# Fitting a Minibinder to the Basic Face of RecX

Let's begin with the surface our binder covers. The target is the regulatory protein RecX from Acidobacteriota, and this face of it is built from helices and the loops between them. It is rich in arginine and lysine, and amid all that positive charge sits a patch of phenylalanines, serines and a proline.

Here is the target: MFRSRKSTQPQADKPPATPQTAYEKTLARAFRLLAAKPRGVARLRERLLEKADEPIVEQVIARLLELGYLNDEQFAASFARSRLTFKPIGKTRLRQDLKRQQLDNTTVQQALENAYEEQSEESLLDRTIEKRLRLKGAPASREESKKLFDYLLRRGFAYDLVARKVRAVSRKPDFDEEPAE

And here is our starting minibinder, 74 residues long: DDEDFFFPYEVGDYAVKAIKKGKSDKIIKYLARKLEAELDDDDLDEDEKKFAKAMIKLLKNGDDEKAIELYEEQ

Structure prediction before any mutation:
Amino acid sequence: MFRSRKSTQPQADKPPATPQTAYEKTLARAFRLLAAKPRGVARLRERLLEKADEPIVEQVIARLLELGYLNDEQFAASFARSRLTFKPIGKTRLRQDLKRQQLDNTTVQQALENAYEEQSEESLLDRTIEKRLRLKGAPASREESKKLFDYLLRRGFAYDLVARKVRAVSRKPDFDEEPAE
Amino acid sequence: DDEDFFFPYEVGDYAVKAIKKGKSDKIIKYLARKLEAELDDDDLDEDEKKFAKAMIKLLKNGDDEKAIELYEEQ
């Protein structure tokens, strides 16, 4: 029986791994991860640590910060804008979403302030209600109004705004109720 | 076309627009890969994960009408 060869080794023409080679491999992986989707510093670090040692990962992070490929303030602003554009939410929910990106509190607070200066929470609530009514119709009963109310609260909109807006759409003439005046 | 996408519903919007414009299968498959990248990190809630997984399947299968319906129900 012929001796089994250990063929799982890298090809002999490749140099052994060195600190510089590990850095270059980790940097290349970081660029691939960023090309796949935007990330903040903490999320990228987390992914790089899966395959590389902390000193190497910190060198790569520092380099990407120097080159401008990482910027948590810019990332948070763009992330918030995307959320409010494509599926509008209230401040409570957006804060939770930003915190899941492992951004520091100052970065989260600034992104929230900037995002709702551009698009008020009330106007976003109006757009959300309009879309919901287009899909589900106006609430025709107290029970349907409560379901709409609960839906909007889960999206993180302020209680007082939701209460006022739901009441307004529940008073449309199509309801089987006496006119308010 | 290399777009930065920040969450699954953003990719879904772009995918539905591409379907309606009759864009090539190459573009649709690229968008499905972007949705897969959204699932790589543990930073989505359960509704976002369900949307991404369903949309990936529909885009890869070429179920255009179902993909549009799924997105519009969000």
């Amino acid at each position: 029986m012929f001796r089994s060869r250990k063929s799982t080794q890298p090809q002999a023409d490749k140099p052994p791994a060195t600190p510089q080679t590990a850095y270059e491999k980790t940097l290349a992986r970081a660029f691939r991860l960023l090309a796949a989707k935007p990330r903040g510093v903490a999320r990228l670090r987390e992914r790089l640590l899966e395959k590389a040692d902390e000193p190497i990962v910190e060198q790569v992070i520092a380099r990407l910060l120097e080159l401008g490929y990482l910027n948590d303030e810019q990332f948070a602003a763009s992330f918030a804008r995307s959320r409010l554009t494509f599926k509008p939410i209230g401040k409570t929910r957006l804060r939770q979403d930003l915190k899941r990106q492992q951004l520091d509190n100052t970065t989260v607070q600034q992104a929230l302030e900037n995002a709702y200066e551009e698009q008020s929470e009330e106007s976003l609530l109006d757009r959300t209600i309009e879309k919901r009514l287009r899909l589900k119709g106006a609430p025709a009963s107290r029970e349907e109004s409560k379901k709409l109310f609960d839906y909007l609260l889960r999206r993180g909109f302020a209680y007082d705004l939701v209460a006022r807006k739901v009441r307004a759409v529940s008073r449309k003439p199509d309801f089987d109720e006496e006119p308010a005046e | 076309d290399d777009e930065d996408f920040f969450f699954p519903y953003e990719v879904g919007d772009y995918a539905v627009k591409a379907i309606k414009k009759g864009k090539s299968d190459k573009i649709i498959k690229y968008l499905a890969r972007k949705l897969e990248a959204e699932l790589d990190d543990d930073d989505l809630d359960e509704d976002e994960k369900k949307f991404a997984k369903a949309m990936i399947k529909l885009l890869k299968n070429g179920d255009d009408e179902k993909a549009i319906e799924l997105y519009e129900e969000q």

Every structure and every effect on binding that I describe comes from computation, with no experiment behind it.

The binder meets this surface in two main ways. Near its N terminus, F6, F7, Y9, E10 and D13 gather around the target's stretch from F75 to K87. Farther along, its acidic D41, D43, D45 and E48 form salt bridges with the target's basic side chains. We compare each mutant with the best design so far, which I'll call the working design.

## D13Y

We start in the binder's first helix, where D13 rests against the target's F86. D13Y is worth a look, because it is predicted to impair binding.

The tyrosine still meets F86, but elsewhere the backbone hydrogen bond between binder D42 and target R43 disappears. Pairing two aromatic rings sounds attractive, yet the extra bulk may shift the way the binder sits. We keep the aspartate.

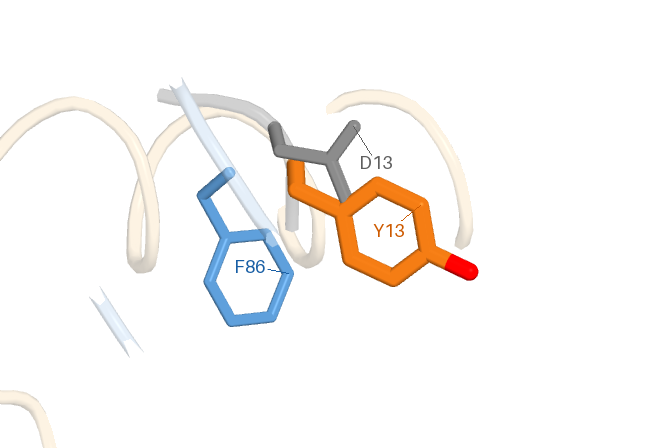
D13Y beside target F86, with the old side chain in gray, the new one in orange and the target in blue. In every panel, a dashed line is a polar contact in that particular model; only those that persist from model to model count as bonds in the text.

## Y9V

In the same helix, Y9 lies against the target's K87 and hydrogen bonds to it. We make a change, Y9V, and the predicted outcome for binding is a steep decline.

This mutant cannot be placed on the target with any certainty, so I have no new contacts to offer. Valine has neither a ring to lay along the lysine nor a hydroxyl, which plausibly accounts for the loss.

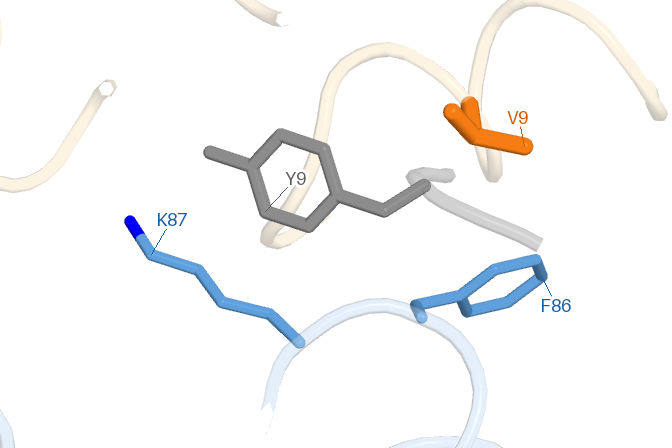
Y9V on the binder, with target F86 and K87.

## E10F

Next door, binder E10 hydrogen bonds to the target's S82 and leans on its F86. E10F leaves the binder's modelled hold far looser than the working design's.

No dependable bound arrangement emerges. A phenylalanine side chain cannot make that hydrogen bond, and I suspect that having an aromatic neighbor is poor compensation.

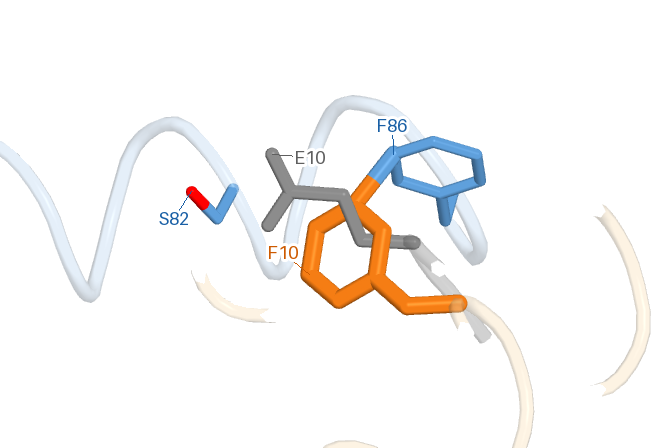
E10F on the binder, with target S82 and F86.

## F6D

Now move to the binder's N-terminal loop. F6 nestles among the target's P38, F75, S78, F79 and S82, and makes a backbone hydrogen bond with R83. F6D deserves our attention, because it is expected to impair binding severely.

Where this mutant would sit is unclear. A negative charge might seem to suit so basic a target, but this particular patch is largely nonpolar, and a small carboxylate probably neither fills it nor sheds its water easily.

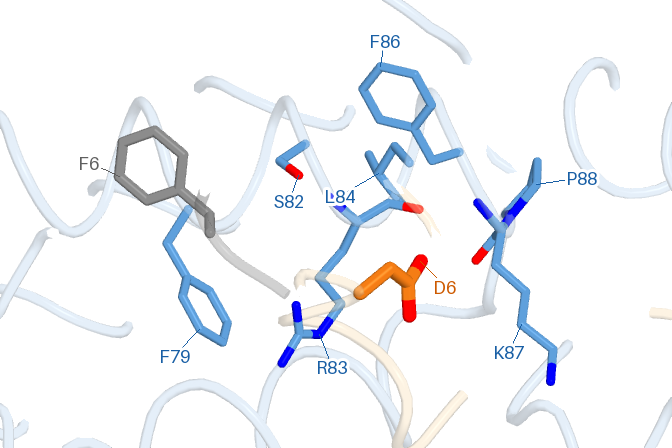
F6D laid onto the earlier design's pose, near target residues including F79, S82, R83 and F86.

## Y9W

Back to binder Y9, with its packing and hydrogen bond to target K87. This time the mutation is Y9W, and the computed result is a large drop in binding.

Tryptophan touches the target's R83 and K87, but the hydrogen bond is gone. Binder F7 trades target F86 and K87 for F79, and binder K34 loses its bond to the backbone of target A35. The larger ring seems to displace its neighbor while failing to replace tyrosine's polar contact.

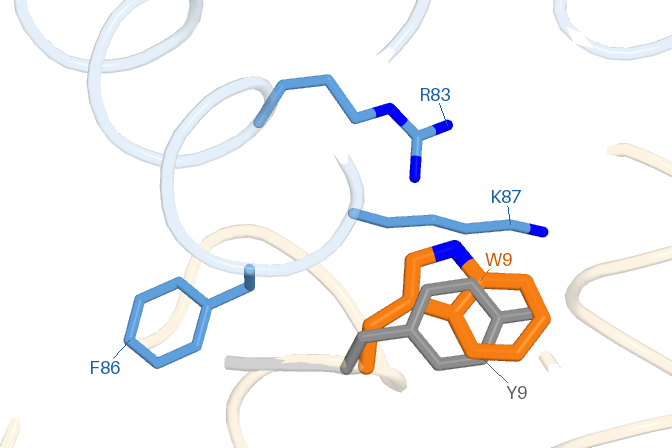
Y9W on the binder, with target R83, F86 and K87.

## D45E

Over in the acidic loop between the binder's second and third helices, D45 forms a salt bridge with target R93. D45E leaves the predicted grip much weaker.

We have added only a methylene and kept the charge, yet the complex can no longer be modelled reliably. The contacts therefore can't tell us why, though the carboxylate's reach or aspartate's ability to shape a loop may matter.

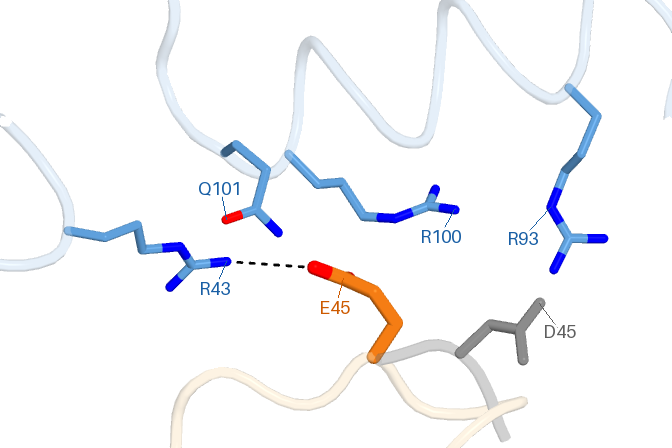
D45E on the binder, with target R43, R93, R100 and Q101.

## F6I

Recall that binder F6 fills the patch formed by target P38, F75, S78, F79 and S82. F6I merits a look, because it is predicted to weaken binding greatly.

Isoleucine keeps P38, S78 and F79, but misses F75, S82 and the backbone bond with target R83. Binder K34 also lets go of target A35. Being hydrophobic is apparently not enough, since a branched chain covers this surface differently from a flat ring.

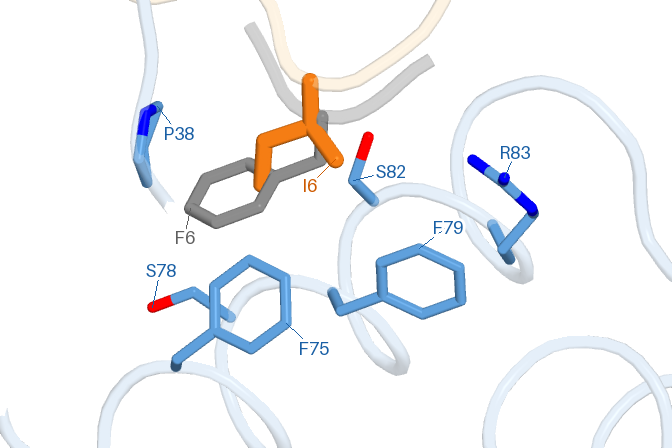
F6I on the binder, among target P38, F75, S78, F79, S82 and R83.

## Y9S

Binder Y9, as we know, both lies along target K87 and hydrogen bonds to it. We try Y9S, and predicted binding falls sharply.

There is no trustworthy placement to inspect. Serine does have a hydroxyl, but holds it close to the backbone, so it probably lacks both the reach and the packing surface that tyrosine provides.

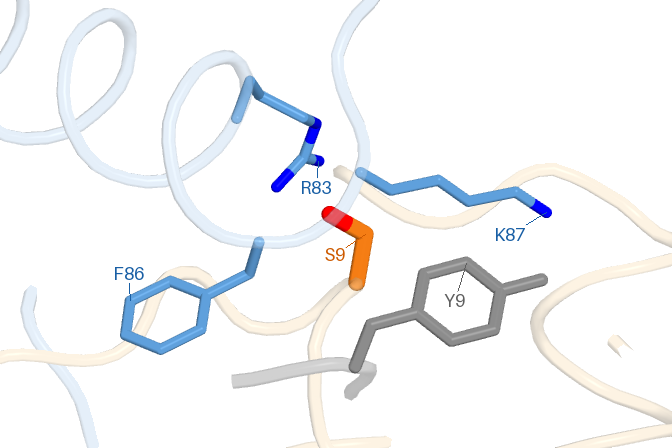
Y9S laid onto the earlier design's pose, with target R83, F86 and K87.

## F6H

What about a different ring for binder F6, in its seat between target P38 and the helix carrying F75 and F79? F6H leaves the computed hold far looser.

Histidine touches the target's P38, S78 and S82, but loses both phenylalanines and the backbone bond with R83. Its smaller, more polar ring is likely a poor match for the greasiest part of the patch.

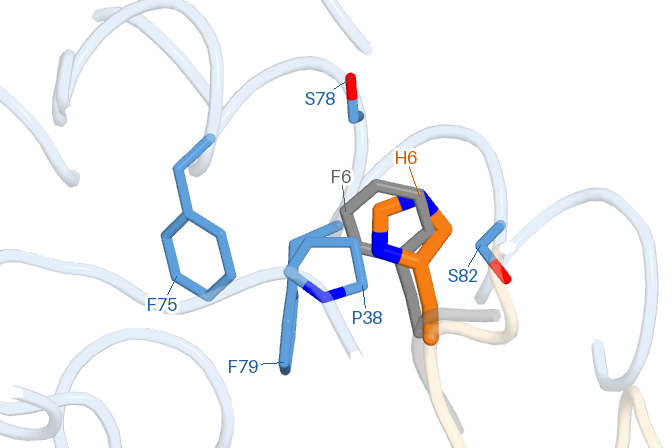
F6H on the binder, among target P38, F75, S78, F79 and S82.

## D4V

A little earlier in that loop, binder D4 rests on target P38. D4V is worth examining, because it is expected to impair binding.

Valine touches both K37 and P38 on the target. However, binder K34 loses its hydrogen bonds to the backbone of target A35 and A36, and binder F7 comes away from target K87. Perhaps the branched side chain repositions the loop, buying a local contact at a greater cost elsewhere.

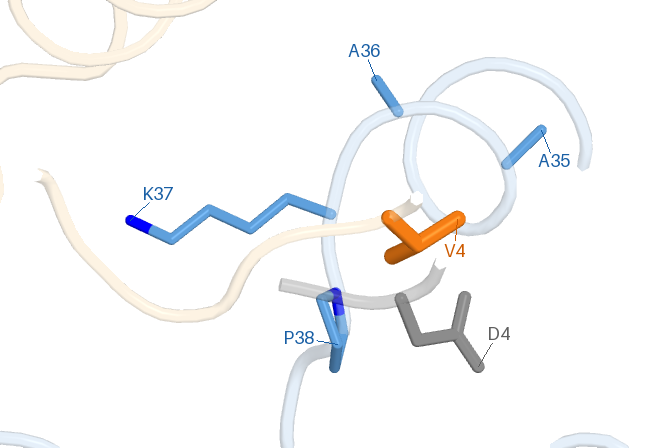
D4V on the binder, with target A35, A36, K37 and P38.

## F6M

We return to binder F6 and its target neighbors P38, F75, S78, F79 and S82. The change is F6M, and the modelled outcome is a major decline in binding.

Methionine finds no lasting partner. Binder D4, F7 and K34 lose target P38, K87 and A35, respectively, and a new salt bridge from binder D47 to target R93 doesn't rescue things. A flexible chain presumably cannot anchor this loop as the rigid ring does. Our working design is still the starting sequence.

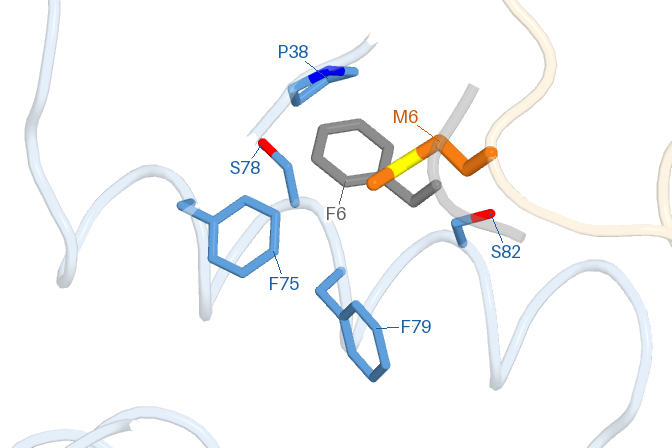
F6M on the binder, with target P38, F75, S78, F79 and S82.

## E10Q

Consider binder E10 again, hydrogen bonded to target S82 and lying against F86. E10Q leaves the predicted hold tighter, and this mutant becomes the working design.

Glutamine preserves both contacts, and the binder's C-terminal Q74 gains a hydrogen bond to target K87. My reading is that a neutral amide of similar size satisfies the serine while being easier than a carboxylate to tuck beside a phenylalanine.

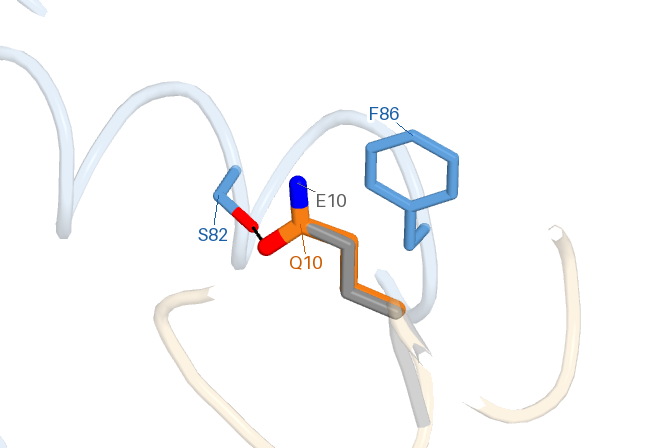
E10Q on the binder, with target S82 and F86.

## D45S

With Q10 in place, we revisit binder D45 and its salt bridge to target R93. D45S deserves a look, because it is predicted to impair binding badly.

Serine only grazes the target's R93 and R100. Other contacts appear, including salt bridges from binder E38 to target K37 and from binder D47 to R93. Meanwhile binder Y9 and K34 lose their hydrogen bonds to target K87 and A35, and binder A37 leaves target A36. Taken with D45E, this suggests that both charge and geometry count here.

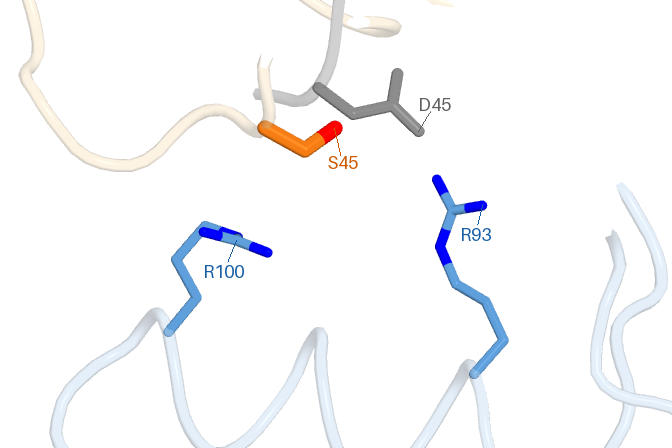
D45S on the binder, with target R93 and R100.

## F6Y

In the working design, binder F6 still touches target P38, F75, S78, F79 and S82, though without the backbone bond to R83. We introduce F6Y, and the predicted outcome for binding is an improvement. We carry it forward alongside E10Q.

Tyrosine keeps all those neighbors except S82 and restores the R83 bond. Binder E48 gains a salt bridge with target R93, while binder D42 loses its backbone bond with target R43. Unlike the other replacements we have seen here, tyrosine retains the six-membered aromatic ring, which probably explains the fit. The contacts show no clear job for its hydroxyl.

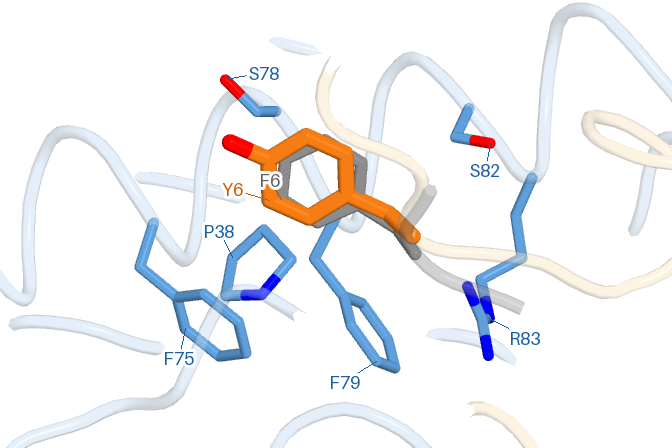
F6Y on the binder, among target P38, F75, S78, F79, S82 and R83.

## D4Q

Binder D4 still sits against target P38. D4Q leaves the computed hold about as it was, so we stay with aspartate.

Glutamine makes the same contact, and nothing else changes. The negative charge seems dispensable, which suggests that valine's trouble lies in its shape or its lack of polarity.

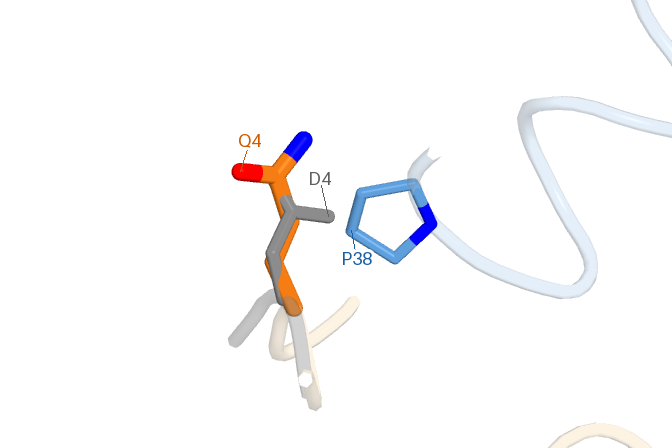
D4Q on the binder, beside target P38.

## D42P

In the binder's acidic loop, D42 now has no persistent contact with the target. D42P is worth a look, because it is predicted to impair binding heavily. We keep D42.

Proline makes no lasting contact either, but its neighbors rearrange. Binder D40 and D41 lose their salt bridges to target R39, while D41 picks up target R43 and binder E38 picks up target K37. Binder Y6 touches target S82 but loses its bond with R83. Proline restricts the backbone, so it may bend the loop away from its favored shape.

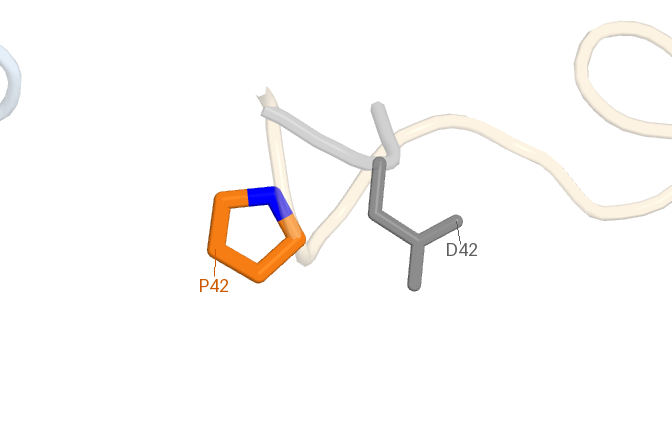
D42P on the binder, with no target residue close enough to be drawn.

## F6Y/E10Q

The best design overall is F6Y/E10Q. It is predicted to bind far better than the start, and its interface is modelled with confidence.

Here is its sequence: DDEDFYFPYQVGDYAVKAIKKGKSDKIIKYLARKLEAELDDDDLDEDEKKFAKAMIKLLKNGDDEKAIELYEEQ

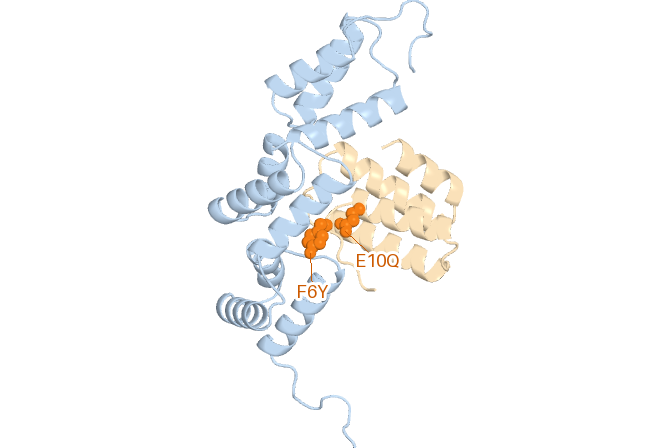
The whole F6Y/E10Q complex, with the target in pale blue, the binder in pale orange and the mutated side chains as orange spheres.

So what does RecX want from a binder? The predictions favor a six-membered aromatic ring at binder position 6, preferably tyrosine, against target P38, F75, S78 and F79. They favor tyrosine at position 9 for target K87, and neutral, hydrogen-bonding glutamine at position 10 for target S82 and F86. Across the basic surface, they favor aspartate at position 45, facing target R93. Binder F7, K34, D40, D41 and E48 support the modelled interface, though no mutant tests them directly.

They disfavor aliphatic, charged or smaller side chains at position 6, valine, serine or tryptophan at 9, and added aromatic bulk at 10 or 13. They also argue against valine at 4, proline at 42, and lengthening or shortening the side chain at 45. Above all, they favor keeping the shapes that already fit and tuning their chemistry.